# Reading a nanobody interface on lipoyl synthase

A tyrosine flanked by acidic side chains marks this largely helical site on lipoyl synthase from unclassified Actinomycetota. The binder is a nanobody of 124 residues. Every structure and outcome here is a model's prediction, untested by experiment.

Target sequence: MVKTGFMVGLGETADEVDALLDRLAEVGVDVVTIGQYLRPSSRHLPVVEYVPPQVFAGYASYGEELGLVVVSGPFVRSSFEAEAAYRQALRRKGWGACS

Starting nanobody: QVQLQESGGGLEQAGDSLRLSCAASGLIAARGPMGWFRQAPGKEREFVAYINWRGSSTYYTNSVKGRFTISRDNAKNTVYLQMNSLKPEDTAVYYCARLRRRGPYPGSYTAIYWGQGTQVTVSS

Predicted complex (target, then binder):
Amino acid sequence: MVKTGFMVGLGETADEVDALLDRLAEVGVDVVTIGQYLRPSSRHLPVVEYVPPQVFAGYASYGEELGLVVVSGPFVRSSFEAEAAYRQALRRKGWGACS
Amino acid sequence: QVQLQESGGGLEQAGDSLRLSCAASGLIAARGPMGWFRQAPGKEREFVAYINWRGSSTYYTNSVKGRFTISRDNAKNTVYLQMNSLKPEDTAVYYCARLRRRGPYPGSYTAIYWGQGTQVTVSS
Repeated sequence: MVKTGFMVGLGETADEVDALLDRLAEVGVDVVTIGQYLRPSSRHLPVVEYVPPQVFAGYASYGEELGLVVVSGPFVRSSFEAEAAYRQALRRKGWGACS
Repeated sequence: QVQLQESGGGLEQAGDSLRLSCAASGLIAARGPMGWFRQAPGKEREFVAYINWRGSSTYYTNSVKGRFTISRDNAKNTVYLQMNSLKPEDTAVYYCARLRRRGPYPGSYTAIYWGQGTQVTVSS
């Protein structure tokens, strides 16, 4: 099982995120977490946008069309939510990437 | 790189059946939603059918519902279009495409890879 994650709100477009999801599916990723970038300090990049919850829901929906499990939302911060979502996806027979 | 190649087109009589295939190159080259489109002479290319990666969600344009069936075999990296009860108005070049969601709203897609096309001709 291959997991990865990234943050949004740094100036990317939804089309760019969807293109990244395509690439992750192509290289065999199983689970993706997507969270909101928050600025740790003034030495870091600024937040360009607080991404609306419905945009996060759209990423999860598109990920499902790709056969990914996508856990996305403003407060998604860890792989715990991703692992729970992955276990739920295992009830889907024939998903071959689990081994 | 993703390459798509359609096959199975030909000349048929009205009422006949035909199955088109769309083979994708590579191990996971077509991992994602796929569609069939067609272009009749002098017309714009139009959507025919959609299938998601798992095969759990399909959608058809109204003129082919109940006659055409989209399916896929992911082990063979192949998408199919079974065309039954063919009509002369089904005459077109048929293309398969790998689709990507267009924008944040549902129901809008763009094709990011196209096949070469296969001619289907249905005579009355």

Residues are numbered sequentially along each chain, without an antibody scheme. At the start, arginines in the binder's CDR3 loop face target Asp18, Asp22 and Tyr62, CDR2 lies along target Glu65 to Gly67, and CDR1 reaches target Ala25 to Val27. All swaps are in the binder. Each mutant is made from, and compared with, the working design, meaning the best so far.

## The CDR3 loop and the CDR2 edge

What is your best estimate: does L99V with G103F strengthen, weaken or preserve binding?

Prediction: It strengthens binding, by this estimate. Binder Gly103 offers a backbone hydrogen bond to target Asp15, whereas Phe103 rests against target Ala14 and Val55. Binder residue 99 only grazes target Tyr62 as either leucine or valine. The new nonpolar contact is the likelier cause, though neither swap is tested alone. Both enter the working design.

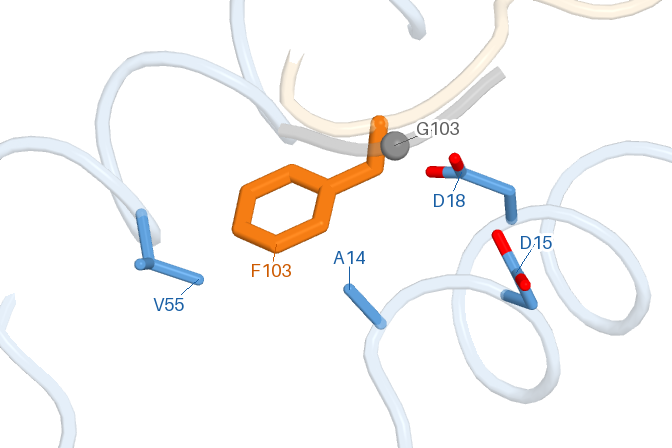
G103F beside target Ala14, Asp15, Asp18 and Val55, with the old residue gray, the new one orange and target residues blue. Only one of the repeated predictions is pictured each time, with dashes for its possible hydrogen bonds; the discussion ignores those that don't recur across predictions.

In predicted binding, is the R54S and V99L mutant an improvement or a regression?

Prediction: A regression. Binder Arg54 hydrogen-bonds to the backbone of target Gly67 and leans on target Arg92 despite their like charges; the short serine makes no lasting contact. Lost reach may explain this, but the return to Leu99 could also contribute.

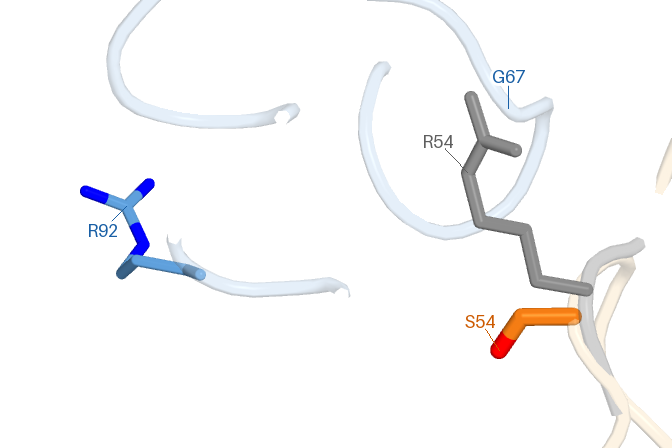
R54S beside target Gly67 and Arg92.

## The acidic helix and its flanks

Would you expect I28H with R100Y to loosen the binder's hold?

Prediction: Yes, greatly, and the mutant cannot be placed reliably. In the working design, binder Ile28 touches target Glu26 and Val27, while binder Arg100 lies across target Asp18, Ala19 and Tyr62 and forms a salt bridge with Asp22. Neutral tyrosine cannot replace that charge pairing, a plausible cause.

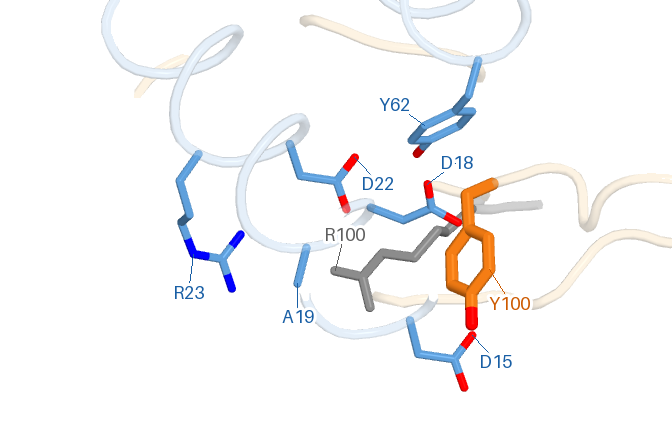
R100Y, laid onto the earlier design's pose, near target Asp18, Ala19, Asp22 and Tyr62.

By your estimate, does I28H with R54Y strengthen, weaken or preserve binding?

Prediction: It preserves binding. Binder His28 keeps target Glu26 and trades Val27 for Gly28, while binder Tyr113 gains a hydrogen bond to Glu26. Binder Tyr54 loses arginine's hydrogen bond but lies against target Gly67, Lys93 and Trp95. The exchanges seem to balance, and neither swap is kept. Tolerance of His28 here points to R100Y as the previous mutant's problem.

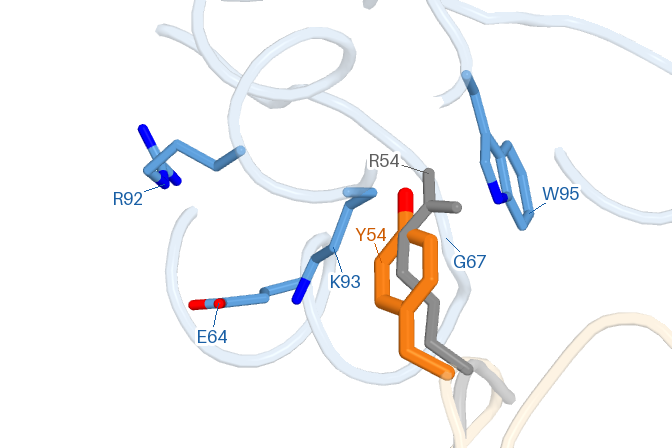
R54Y among target Gly67, Arg92, Lys93 and Trp95.

Is R54Y with R100Y a predicted improvement or a regression over the working design?

Prediction: A large regression, with no dependable pose. Since Tyr54 is tolerated alongside His28, suspicion again falls on removing binder Arg100 from target Asp22.

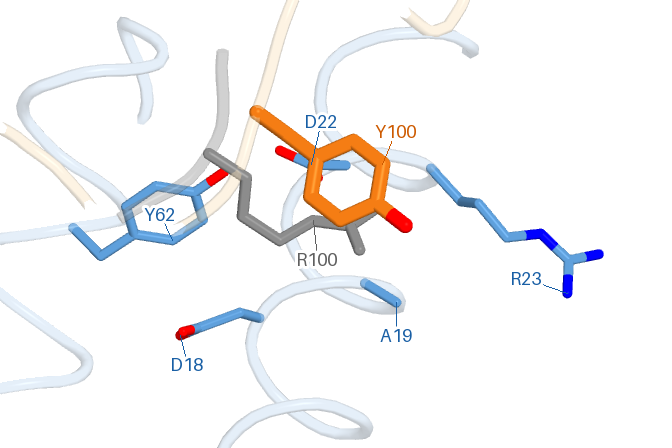
R100Y with target Asp18, Ala19, Asp22, Arg23 and Tyr62.

Would you expect N52S with R100Y to loosen the hold?

Prediction: Yes, sharply. Binder Asn52 normally sits against target Glu65, but the mutant's placement is too uncertain to read new contacts. R100Y has now fared badly with different partners, suggesting that the acidic helix favors arginine there.

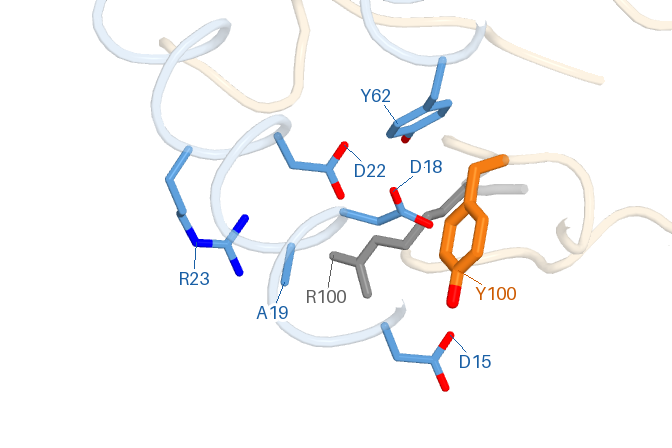
R100Y overlaid on the earlier design's pose, facing target Asp15, Asp18, Asp22 and Tyr62.

## Around target Glu65 and Glu26

Do you estimate that N52S with I112M strengthens, weakens or preserves binding?

Prediction: It weakens binding. Binder Ser52 still meets target Glu65, and binder Met112 presses on target Asp22, which isoleucine only skims. Some contacts appear elsewhere, but binder Arg98 loses its hydrogen bond to target Tyr62 and binder Pro33 leaves Glu65. These indirect losses may outweigh the gains.

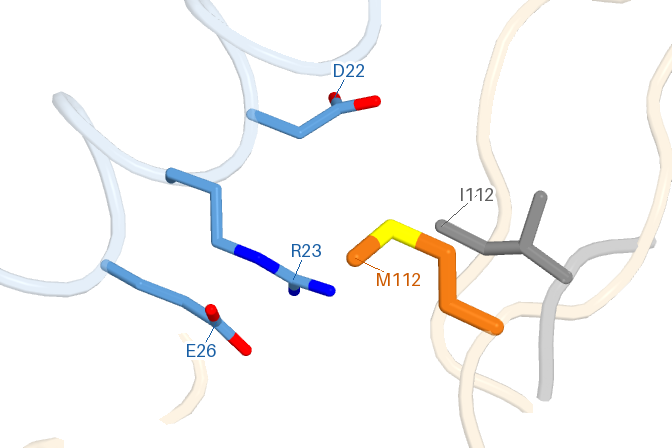
I112M near target Asp22, Arg23 and Glu26.

For modelled binding, is Y50F with Y113H an improvement or a regression?

Prediction: A large regression. Phenylalanine lacks the hydroxyl through which binder Tyr50 hydrogen-bonds to target Glu65. Binder residue 113 only brushes target Glu26 before and after. Such modest contact changes do not explain the size of the drop.

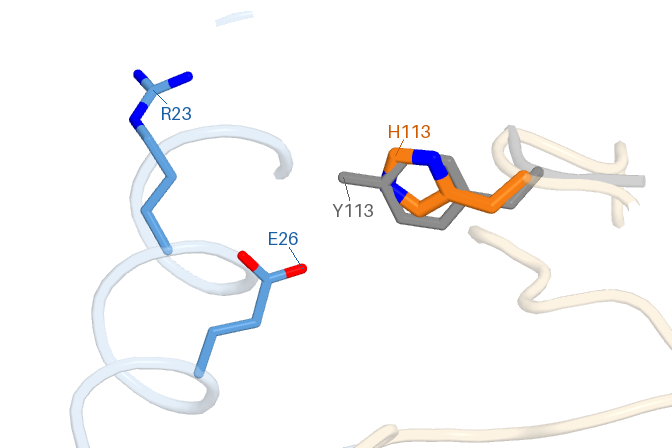
Y113H beside target Arg23 and Glu26.

Should R100Q with Y113L be expected to loosen the hold?

Prediction: Yes, severely, and no trustworthy pose emerges. Glutamine is long and polar but cannot reproduce binder Arg100's salt bridge to target Asp22. That fits a need for charge, although losing binder Tyr113's ring near target Glu26 may also matter.

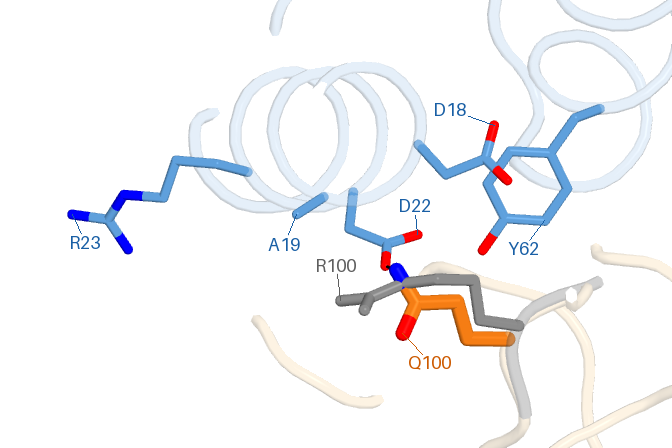
R100Q facing target Asp18, Ala19, Asp22 and Tyr62.

## The helix ends and neighboring loops

What is your estimate for R31K with Y109L: stronger, weaker or preserved binding?

Prediction: Weaker. Binder Arg31 hydrogen-bonds to the backbone of target Val29, Leu66 and Gly67; lysine, lacking arginine's branched tip, retains only the contact with target Ala25. Binder Leu109 loses tyrosine's hydrogen bond and packing with target Glu65. The pose shifts, and binder Arg102 takes over target Asp18 from binder Arg101. Either swap could be responsible.

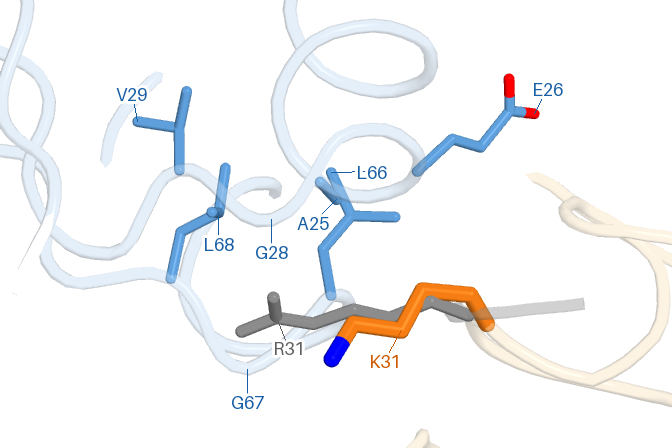
R31K among target Ala25, Val29, Leu66 and Gly67.

Is the N52H and R98S mutant an improvement or a regression in computed binding?

Prediction: A large regression, leaving the binder's position unresolved. Serine has neither the charge nor the reach with which binder Arg98 links target Asp22 and Tyr62. That is a likely cost, though a bulkier binder residue 52 might also crowd target Glu65.

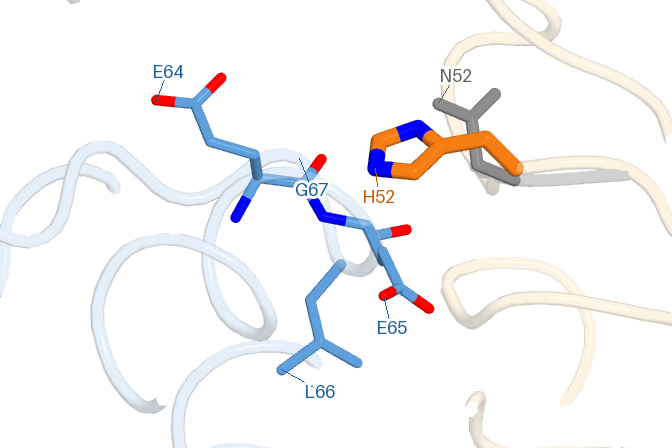
N52H, placed on the earlier design's pose, near target Glu64, Glu65, Leu66 and Gly67.

Would you expect a looser hold from R31M with V99F?

Prediction: Yes, far looser, with no convincing placement. Methionine cannot donate binder Arg31's hydrogen bonds to the target backbone, and phenylalanine adds bulk where binder Val99 just reaches target Tyr62. Their effects cannot be separated.

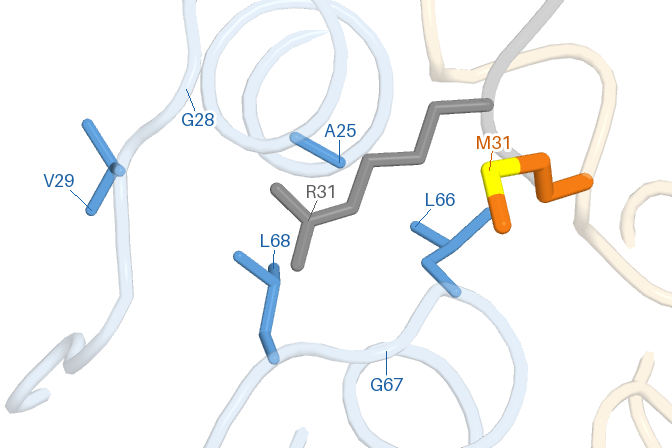
R31M near target Ala25, Val29, Leu66 and Gly67.

In your estimation, does P33S with R54P strengthen, weaken or preserve binding?

Prediction: It weakens binding greatly, and the pose becomes uncertain. The swaps replace binder Pro33, which rests on target Glu65, and binder Arg54, which meets target Gly67. Proline restricts backbone shape, so removing one and adding another may distort these loops.

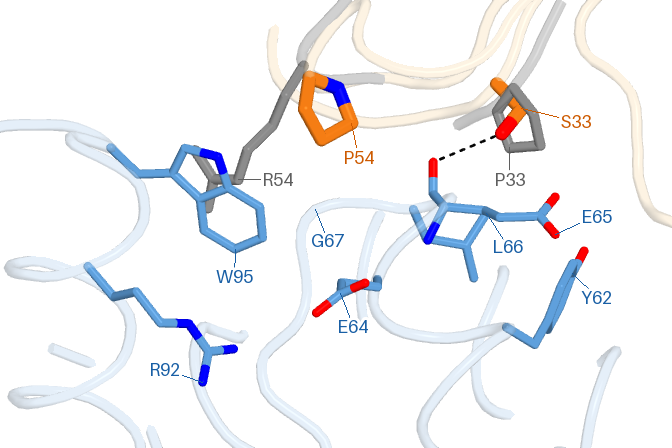
R54P and P33S with target Tyr62, Glu65, Gly67 and Arg92.

Does R31Q with Y50F give a predicted improvement or a regression?

Prediction: A regression. Binder Gln31 stays against target Ala25 but hydrogen-bonds only to the backbone of target Leu66. Binder Phe50 again lacks the bond to target Glu65. Glutamine appears to be a partial substitute for arginine, though either swap may carry the cost.

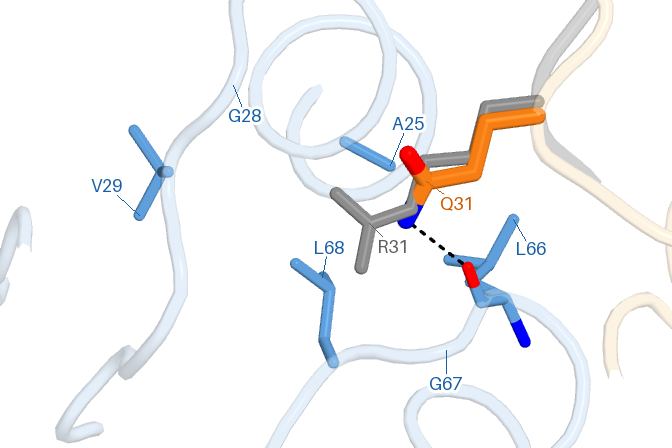
R31Q beside target Ala25, Val29, Leu66 and Gly67.

Would you expect I28H with Y50R to loosen the binder's hold?

Prediction: No, it tightens it. Binder His28 again touches target Glu26 and Gly28, and binder Tyr113 gains its hydrogen bond to Glu26. Binder Arg50 gives up tyrosine's bond to target Glu65 without finding a stable partner, and binder Arg54 loses its bond to target Gly67.

The contacts do not readily explain the gain, especially as His28 with Tyr54 only breaks even. Extra positive charge near an acidic surface may help. Both swaps join the working design.

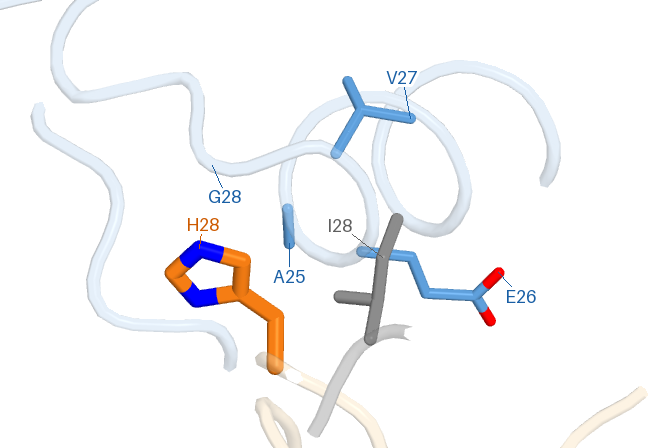
I28H, with the old binder laid onto the new pose, near target Ala25, Glu26, Val27 and Gly28.

## CDR3 across the two helices

What do you estimate for R100Y with R102K: stronger, weaker or preserved binding?

Prediction: Much weaker. Binder Tyr100 touches target Asp22 and hydrogen-bonds to target Glu26, but its salt bridge is gone. Binder Arg101 loses packing against target Asp18 and Gly58, and binder Phe103 leaves target Val55. Binder residue 102 makes little contact either way, so Tyr100 probably unsettles the loop.

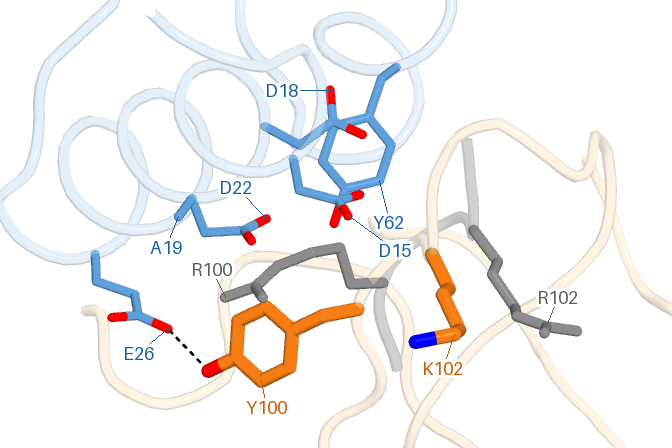
R100Y and R102K with target Asp15, Asp18, Asp22, Glu26 and Tyr62.

In predicted binding, is Y109W with Y113I an improvement or a regression?

Prediction: Neither; it performs on par. Binder Trp109 covers target Tyr62 and Glu65 without tyrosine's hydrogen bond, and binder Ile113 loses touch with target Glu26. Perhaps in compensation, binder Arg50 forms a salt bridge with Glu65 and binder Arg54 regains target Gly67. The working design stays unchanged.

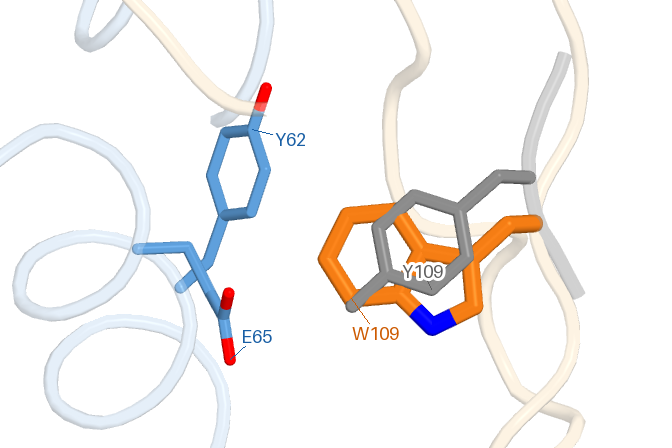
Y109W beside target Tyr62 and Glu65.

Would you expect R54Y with R100Y to loosen the hold now that the binder carries His28 and Arg50?

Prediction: Yes, it loosens. Binder Tyr54 hydrogen-bonds to the backbone of target Gly67, which arginine now merely grazes. However, binder Tyr100 and Arg98 both engage target Glu26, and neither position keeps its salt bridge to target Asp22. The gain in CDR2 apparently cannot offset that loss.

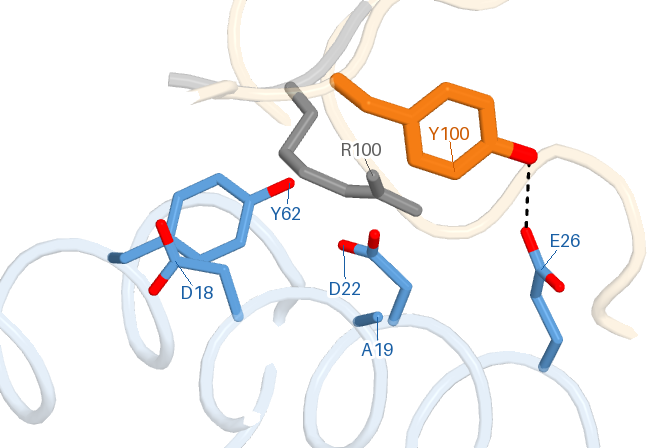
R100Y among target Asp18, Ala19, Asp22, Glu26 and Tyr62.

By your best estimate, does N52F with Y113R strengthen, weaken or preserve binding?

Prediction: It weakens binding greatly. Binder Phe52 still meets target Glu65, and binder Arg113 replaces tyrosine's hydrogen bond and packing at target Glu26 with a salt bridge. These contacts leave the drop unexplained: a new charge pair does not guarantee a better design.

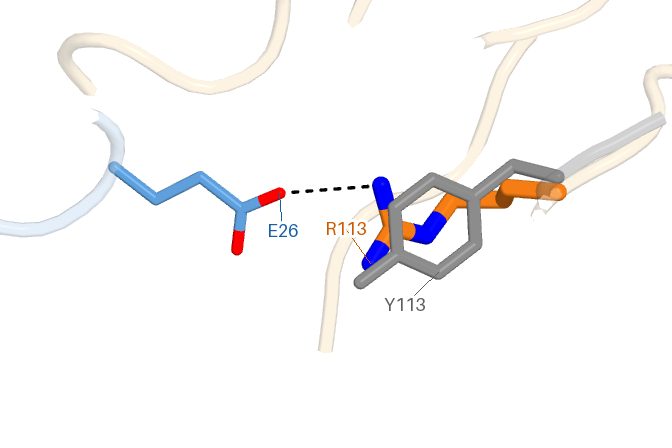
Y113R beside target Glu26.

## The whole interface

The best design overall carries I28H, Y50R, L99V and G103F. It is predicted to be far better than the start, with moderate confidence in its modelled interface.

Final nanobody: QVQLQESGGGLEQAGDSLRLSCAASGLHAARGPMGWFRQAPGKEREFVARINWRGSSTYYTNSVKGRFTISRDNAKNTVYLQMNSLKPEDTAVYYCARVRRRFPYPGSYTAIYWGQGTQVTVSS

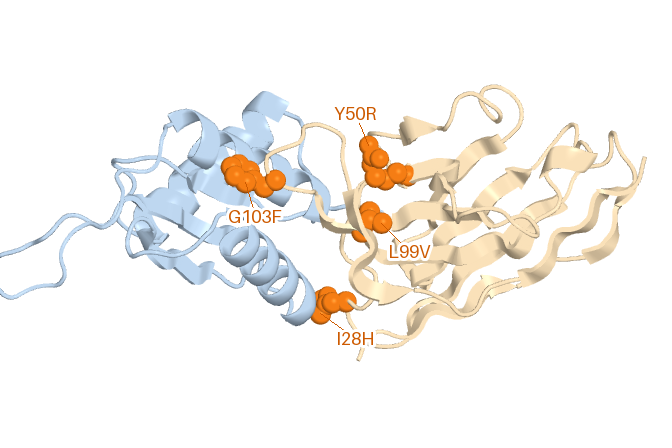
The final complex, with the target pale blue, the binder pale orange and side chains that differ from the start as orange spheres.

The predictions favor binder arginines along the acidic helix: Arg98 and Arg100 pair with target Asp22, Arg101 pairs with target Asp18, and all meet target Tyr62. They also favor binder Arg31, whose branched tip bonds to the target backbone at the helix ends. Binder Trp53, never varied, makes a backbone hydrogen bond with target Glu65, while binder Pro33, Asn52 and an aromatic residue 109 sit against that glutamate.

At the edges, the favored combinations are binder Phe103, against target Ala14 and Val55, together with Val99, and binder His28, beside target Glu26, together with Arg50. Because the swaps come in pairs, individual credit remains an inference.

The predictions argue most consistently against replacing binder Arg100. Mutants that alter binder Arg31, Pro33, Asn52 or Arg98, put phenylalanine at 50, or put serine or proline at 54 also fare worse. Overall, they favor keeping the arginine core intact and adding contact around its rim.